Designing a nanobody against a bacterial DUF86 domain-containing protein

The target is a bacterial DUF86 domain-containing protein, with this sequence: MSPSNVEITKHIFDEIEFILKQTSGIDFLTFSKDGVLQRAVIRSFEIIGEASKKLSVEFKSKYQAIPWKEMAGFRDVLIHDYFGVDIEIVWDIAENQIPKIEPQIKQLIDAEEGRSGQQERINY

The starting binder is a nanobody of 116 residues: QVQLQESGGGLVQPGGSLRLSCAASGDVSGILMMGWYRQSPGKQRELVATIIGDVITGHVYSVKGRFTISRENAKNAWYLQMNSLKPEDTGVYYCHALFDDGTDSWGQGTQVTVSS

Predicted complex (target, then binder):
Amino acid sequence: MSPSNVEITKHIFDEIEFILKQTSGIDFLTFSKDGVLQRAVIRSFEIIGEASKKLSVEFKSKYQAIPWKEMAGFRDVLIHDYFGVDIEIVWDIAENQIPKIEPQIKQLIDAEEGRSGQQERINY
Amino acid sequence: QVQLQESGGGLVQPGGSLRLSCAASGDVSGILMMGWYRQSPGKQRELVATIIGDVITGHVYSVKGRFTISRENAKNAWYLQMNSLKPEDTGVYYCHALFDDGTDSWGQGTQVTVSS
Repeated sequence: MSPSNVEITKHIFDEIEFILKQTSGIDFLTFSKDGVLQRAVIRSFEIIGEASKKLSVEFKSKYQAIPWKEMAGFRDVLIHDYFGVDIEIVWDIAENQIPKIEPQIKQLIDAEEGRSGQQERINY
Repeated sequence: QVQLQESGGGLVQPGGSLRLSCAASGDVSGILMMGWYRQSPGKQRELVATIIGDVITGHVYSVKGRFTISRENAKNAWYLQMNSLKPEDTGVYYCHALFDDGTDSWGQGTQVTVSS
């Protein structure tokens, strides 16, 4: 049974929240010395990108402000291990890009679940 | 096949600015990521900045706040704005394209020299 677009997006949100929580209150120097944390954050980026690829084109077109293409593309960069990714870039994306994406994902989830709740209340 | 051509390198004093350009010719569809790399004398080529797709950028620590990667889709061009240049920034700068099929392309490089 394939998950819905909203359920996939909730998984993406969970990974975003993990990245934010784990990078909160530390600096790059701390991150650069913690190989376990580095691997965990990279794994979360891979999950985000893989999940983004499973979303329907119609759903993604509805929420065009979210950089779905780039989220999927970063996963592809991470698994190729060519030229483009080092731990400084992972940190910079976690610190400077993820906080901008998080509220957009949350707003999407709220809108989709609010629409479902409104449908349930029509009987009233 | 995509061909990449850098320009904008040169000699500049410390504290100065340069803007590097990377122009792509050929079929640019499928470019997943563009990066700027530099190679200092006696060192390995290292990533400096990257742009994924159109809007997600990353910069290495040594250039963060000084260098900015950007993209101009209408011209199939990518830029590296380099401000507050230091002697340590001296090197040959290459643009690099990674495609969604795992292949890549490199430019020929442009020399940046920061010296008083």

Nothing here was measured: all structures and binding effects are computational predictions. Numbering runs sequentially along each chain and follows no antibody scheme.

The nanobody sits on a largely helical surface. Its CDR2 residues I52 and I56 together cover target P67, E70, G73, F74, I93 and Q97, while D54 forms a salt bridge with target K69. In CDR1, L32 and M33 lie against target V77. The framework meets target F83, E88 and I89, and its K64 pairs with target D92 and E95. Each candidate below carries mutations in the parent, meaning the best binder so far, and is compared with it.

1. Changing V to N at position 55 and I to P at position 56 makes predicted affinity much lower. In the parent, both CDR2 residues touch target E70, and I56 also reaches target P67, I93 and Q97. The candidate has no reliable pose. Proline may distort the loop, but the two mutations cannot be separated here.

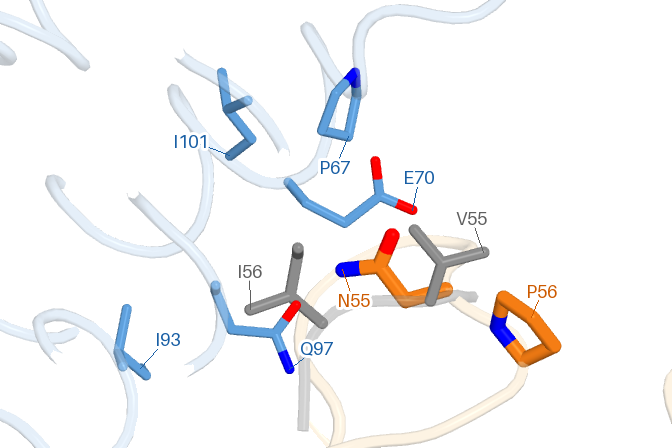
V55N and I56P laid onto the parent's pose near target P67, E70, I93 and Q97, with old side chains gray, new ones orange and target residues blue. Each close-up shows one of several predicted models, with close polar atoms joined by dashes; the text counts only contacts that most of the models share.

2. With G to D at position 58, predicted affinity is far lower. This CDR2 glycine only grazes target I89 and D92, and the candidate cannot be placed with confidence. An acid beside target D92 plausibly brings both crowding and repulsion.

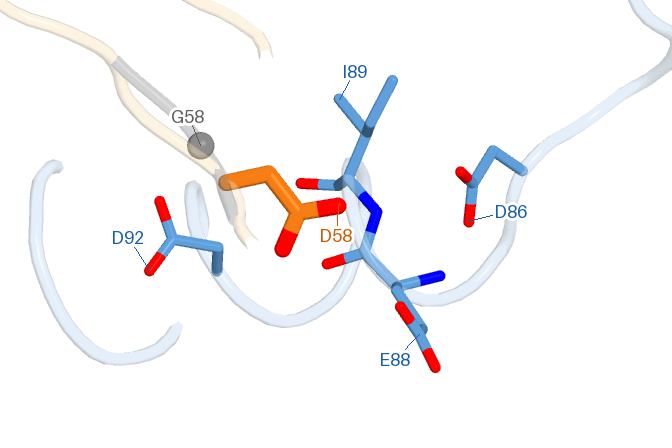
G58D with target D86, E88, I89 and D92.

3. I to F at position 52 and I to P at position 56 give much lower predicted affinity. Binder I52 normally rests on target E70, G73 and F74, next to the patch under I56. No dependable pose emerges. The proline is shared with candidate 1, which makes it a suspect without clearing the phenylalanine.

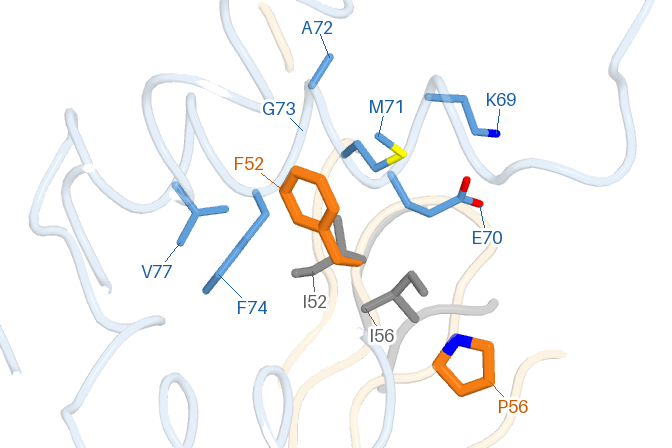
I52F and I56P laid onto the parent's pose near target E70, G73, F74 and V77.

4. For L to V at position 32 with I to M at position 52, predicted affinity is again far lower. The original side chains flank target G73, with L32 extending to target D76 and V77. Shortening one and making the other more flexible may loosen that fit, though the pose is too uncertain to tell.

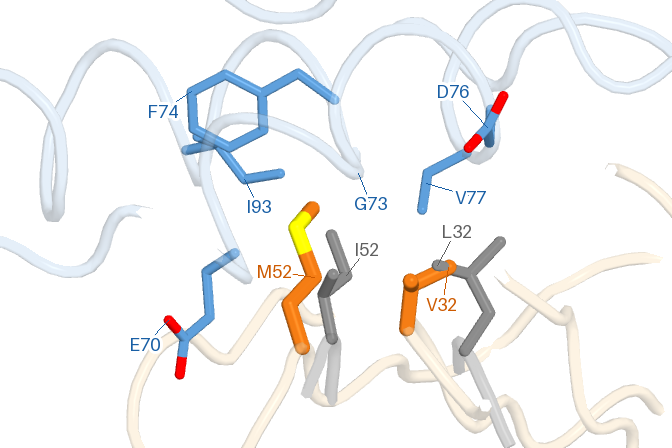
L32V and I52M with target E70, G73, F74, D76 and V77.

5. Predicted affinity is much lower with L to R at position 32 and I to V at position 52. Arginine could in principle pair with target D76, while valine offers target F74 less surface. Without a credible pose, neither effect can be checked.

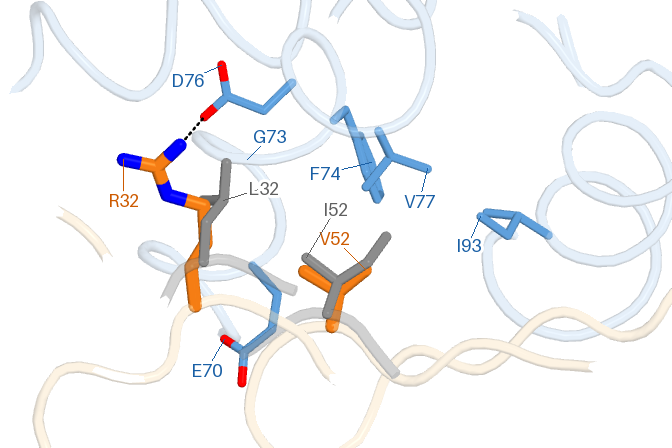
L32R and I52V with target E70, G73, F74, D76 and V77.

6. T to V at position 50 gives higher predicted affinity, and this candidate becomes the parent. Both CDR2 side chains lie against target I89. Valine keeps the branched shape of threonine but trades its hydroxyl for a methyl group, which probably suits this hydrocarbon neighbour better.

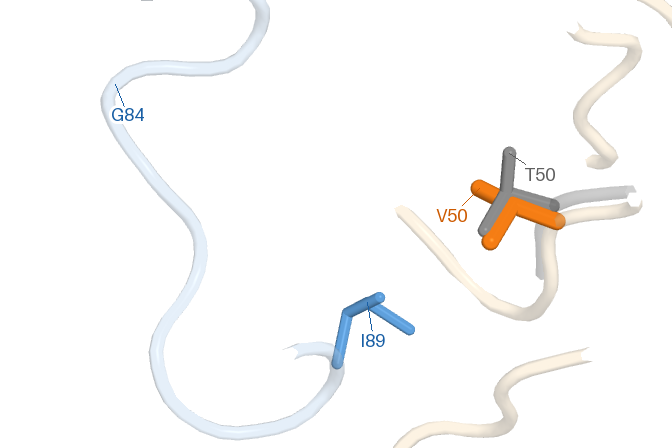
T50V with target G84 and I89.

7. With M to F at position 33 and V to N at position 55, predicted affinity is much lower. F33 keeps target V77 and adds D76, but binder L32 loses target G73 and V77, suggesting that the ring displaces its neighbour. N55 lacks valine's backbone hydrogen bond to target E70, and binder D54 loses its salt bridge to target K69.

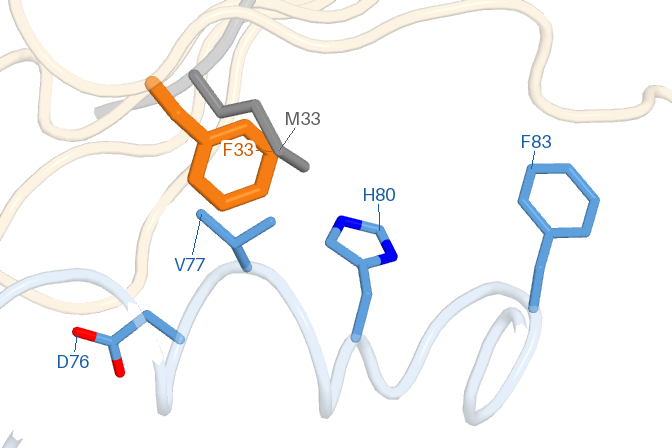
M33F with target D76, V77, H80 and F83.

8. T to L at position 57 leaves predicted affinity far lower. The parent's threonine hydrogen-bonds to target Q97 through both backbone and side chain. Leucine cannot supply the side-chain bond, a possible reason why no convincing pose is found.

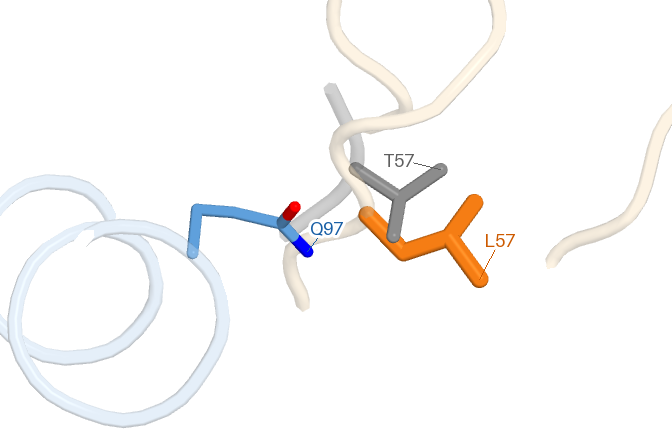
T57L with target Q97.

9. Combining V to N at position 55 with I to F at position 56 yields higher predicted affinity, and both carry forward. F56 keeps the isoleucine's contacts and adds target F74, plausibly filling a hydrophobic patch more fully. N55 only brushes target E70 and Q97, and the salt bridge from binder D54 to target K69 disappears. The ring is the likelier source of the gain, although it is not tested alone.

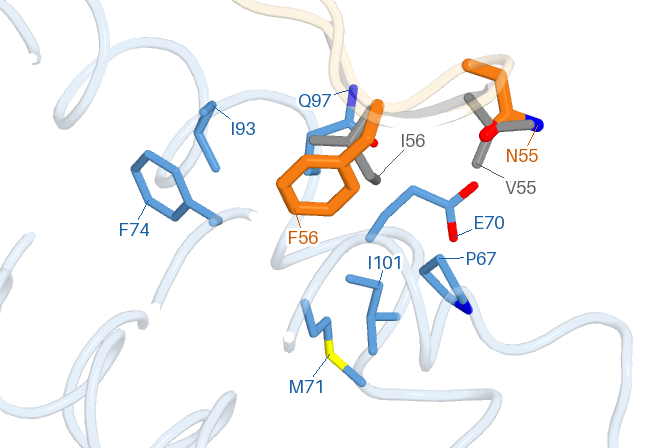
V55N and I56F with target P67, E70, M71, F74, I93 and Q97.

10. G to D at position 58, now in this parent, makes predicted affinity far lower. The aspartate presses on target I89 and D92, putting like charges close together. The binder shifts, regaining the salt bridge to target K69, but V50 leaves target I89 and I52 leaves target F74.

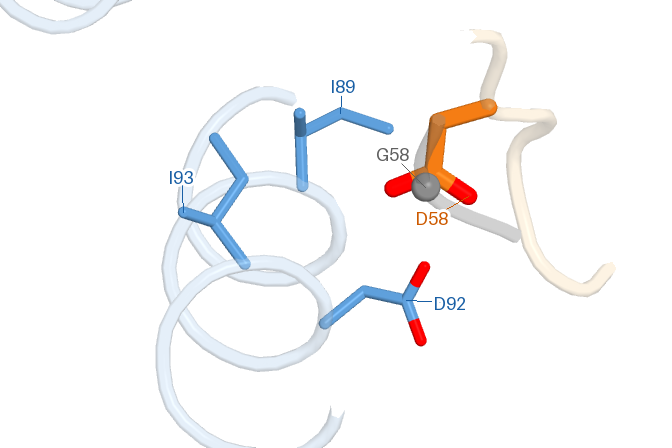
G58D with target I89, D92 and I93.

11. Predicted affinity is higher with I to L at position 52, so leucine joins the parent. It touches the same target residues, E70, G73 and F74, and the contacts therefore do not explain the gain. Moving the branch point may simply improve the fit over target G73, which has no side chain.

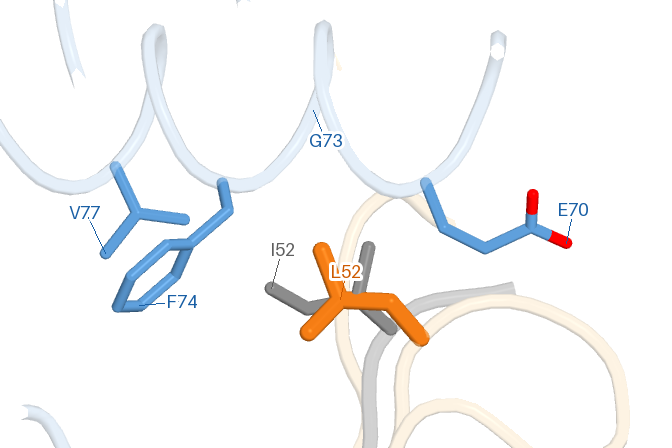
I52L with target E70, G73, F74 and V77.

12. Replacing G with T at position 53 gives much lower predicted affinity. The glycine makes only slight contact with target E70, yet the candidate has no trustworthy pose. CDR2 may need a backbone conformation here that a branched residue adopts poorly.

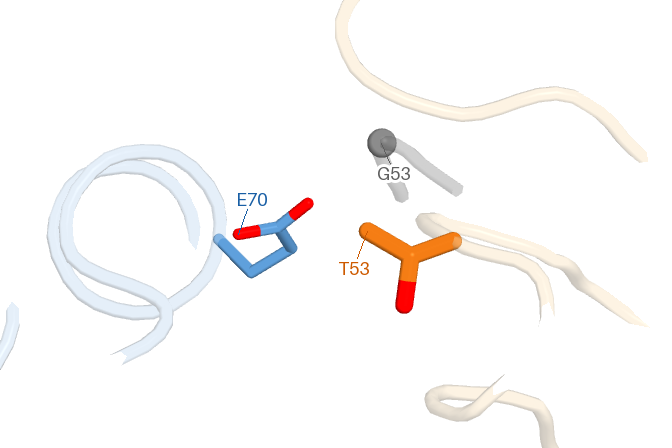
G53T with target E70.

13. For G to L at position 58, predicted affinity is far lower. Leucine packs against target I89, D92 and I93, but binder F56 loses target I93 and T57 loses its hydrogen bonds to target Q97. New contacts elsewhere do not compensate. Since acidic and nonpolar replacements both fare badly, space is probably the main constraint.

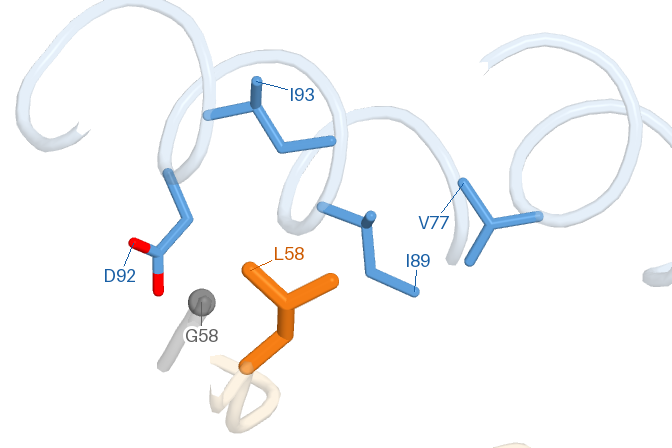
G58L with target V77, I89, D92 and I93.

14. L to A at position 98 results in lower predicted affinity. This CDR3 leucine lies against target Y82, whereas alanine makes no lasting contact with the target. The shorter side chain presumably cannot reach the ring.

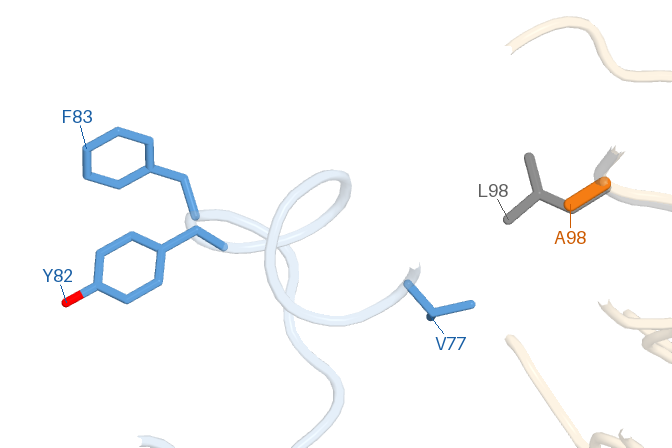
L98A with target V77, Y82 and F83.

15. With F to L at position 56, T to N at position 57 and G to K at position 58, predicted affinity is much lower. Together these remove the ring against target M71 and F74, alter the partner of target Q97 and add bulk beside target D92. The pose is unreliable, and no single mutation can be blamed.

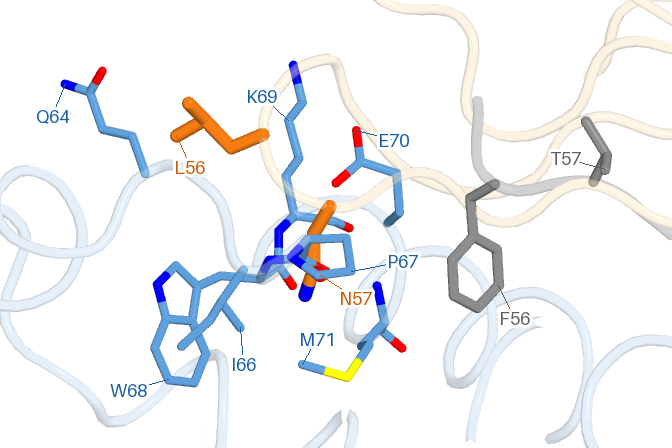
F56L and T57N laid onto the parent's pose near target P67, W68, K69, E70 and M71.

16. L to K at position 32, T to H at position 57 and H to N at position 96 bring higher predicted affinity, and all enter the parent. K32 gives up target V77 but forms a salt bridge with target D76. H57 preserves the hydrogen bonds to target Q97. In CDR3, N96 hydrogen-bonds to target Y82, where histidine only skimmed target F83. Binder M33, Y37 and R45 also gain contacts with these two aromatic residues. The credit belongs to the combination.

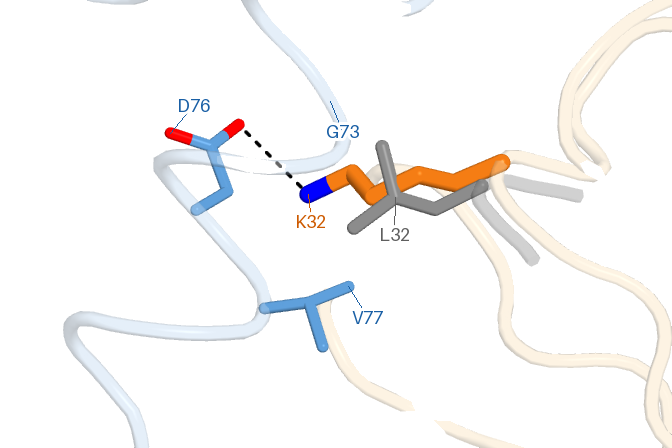
L32K with target G73, D76 and V77.

17. After F to M at position 56, predicted affinity is far lower. Methionine retains target E70, F74 and I93 but loses P67, M71 and I101. Farther away, binder M33, Y37 and R45 lose their contacts with target Y82 and F83. This single mutation suggests that the broad ring helps seat the whole binder.

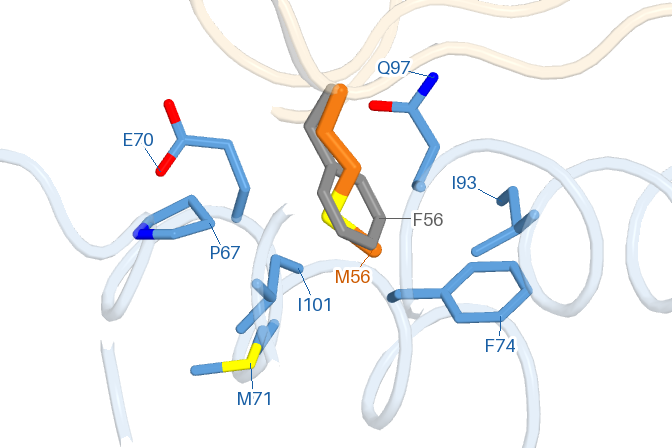
F56M with target P67, E70, M71, F74, I93 and I101.

18. L to Y at position 52, G to W at position 53 and N to D at position 55 make predicted affinity much lower. Two large rings enter the loop segment facing target E70, and an acid is added nearby. Crowding and repulsion are both plausible, but there is no secure pose to distinguish them.

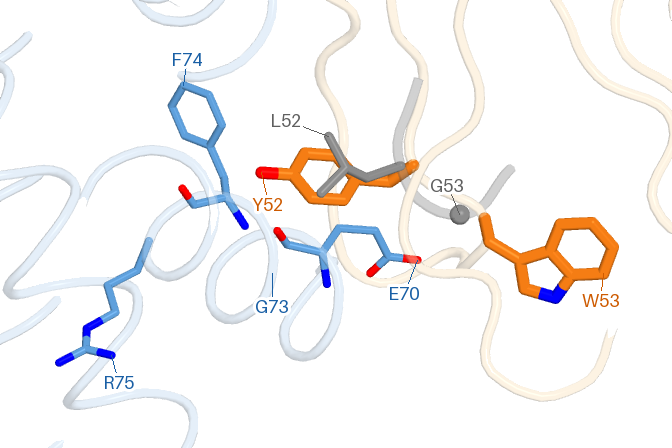
L52Y and G53W laid onto the parent's pose near target E70, G73, F74 and R75.

The best design is candidate 16, with a confidently modelled interface and predicted affinity far higher than at the start. It carries K32, V50, L52, N55, F56, H57 and N96, and its sequence is: QVQLQESGGGLVQPGGSLRLSCAASGDVSGIKMMGWYRQSPGKQRELVAVILGDNFHGHVYSVKGRFTISRENAKNAWYLQMNSLKPEDTGVYYCNALFDDGTDSWGQGTQVTVSS

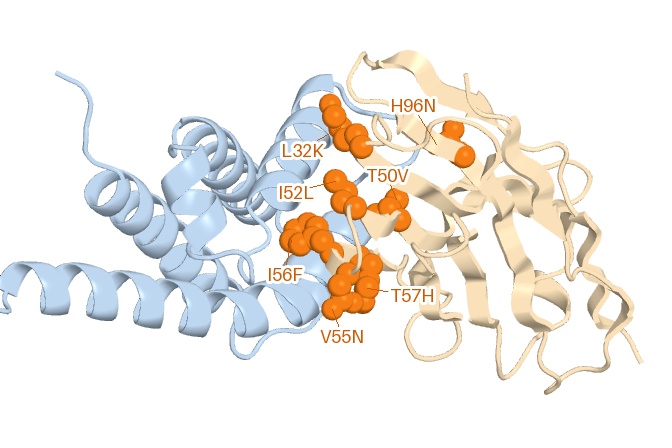
The final complex, with the target pale blue, the binder pale orange and side chains that differ from the start as orange spheres.

For this target, the predictions favor closely fitted hydrophobic side chains in CDR2: phenylalanine at binder position 56 against target P67, M71, F74, I93 and I101, leucine at 52 over target G73 and F74, and valine at 50 on target I89. They also favor a side chain at 57 that can hydrogen-bond to target Q97, such as threonine or histidine, and leucine over alanine at 98 against target Y82.

Lysine at binder position 32 for target D76 and asparagine at 96 for target Y82 are supported only as part of a combination. The framework completes the modelled interface, with Y37, R45 and W106 at target F83, V60 and Y61 at target E88, and K64 paired with target D92 and E95.

The predictions argue for keeping glycine at binder positions 53 and 58, and against leucine at 57 or methionine at 56. Proline at 56 and large rings at 33 or 52 are also doubtful, though each appears only alongside other mutations. An added contact is seemingly worth little if making room for it pulls neighbouring residues off the target.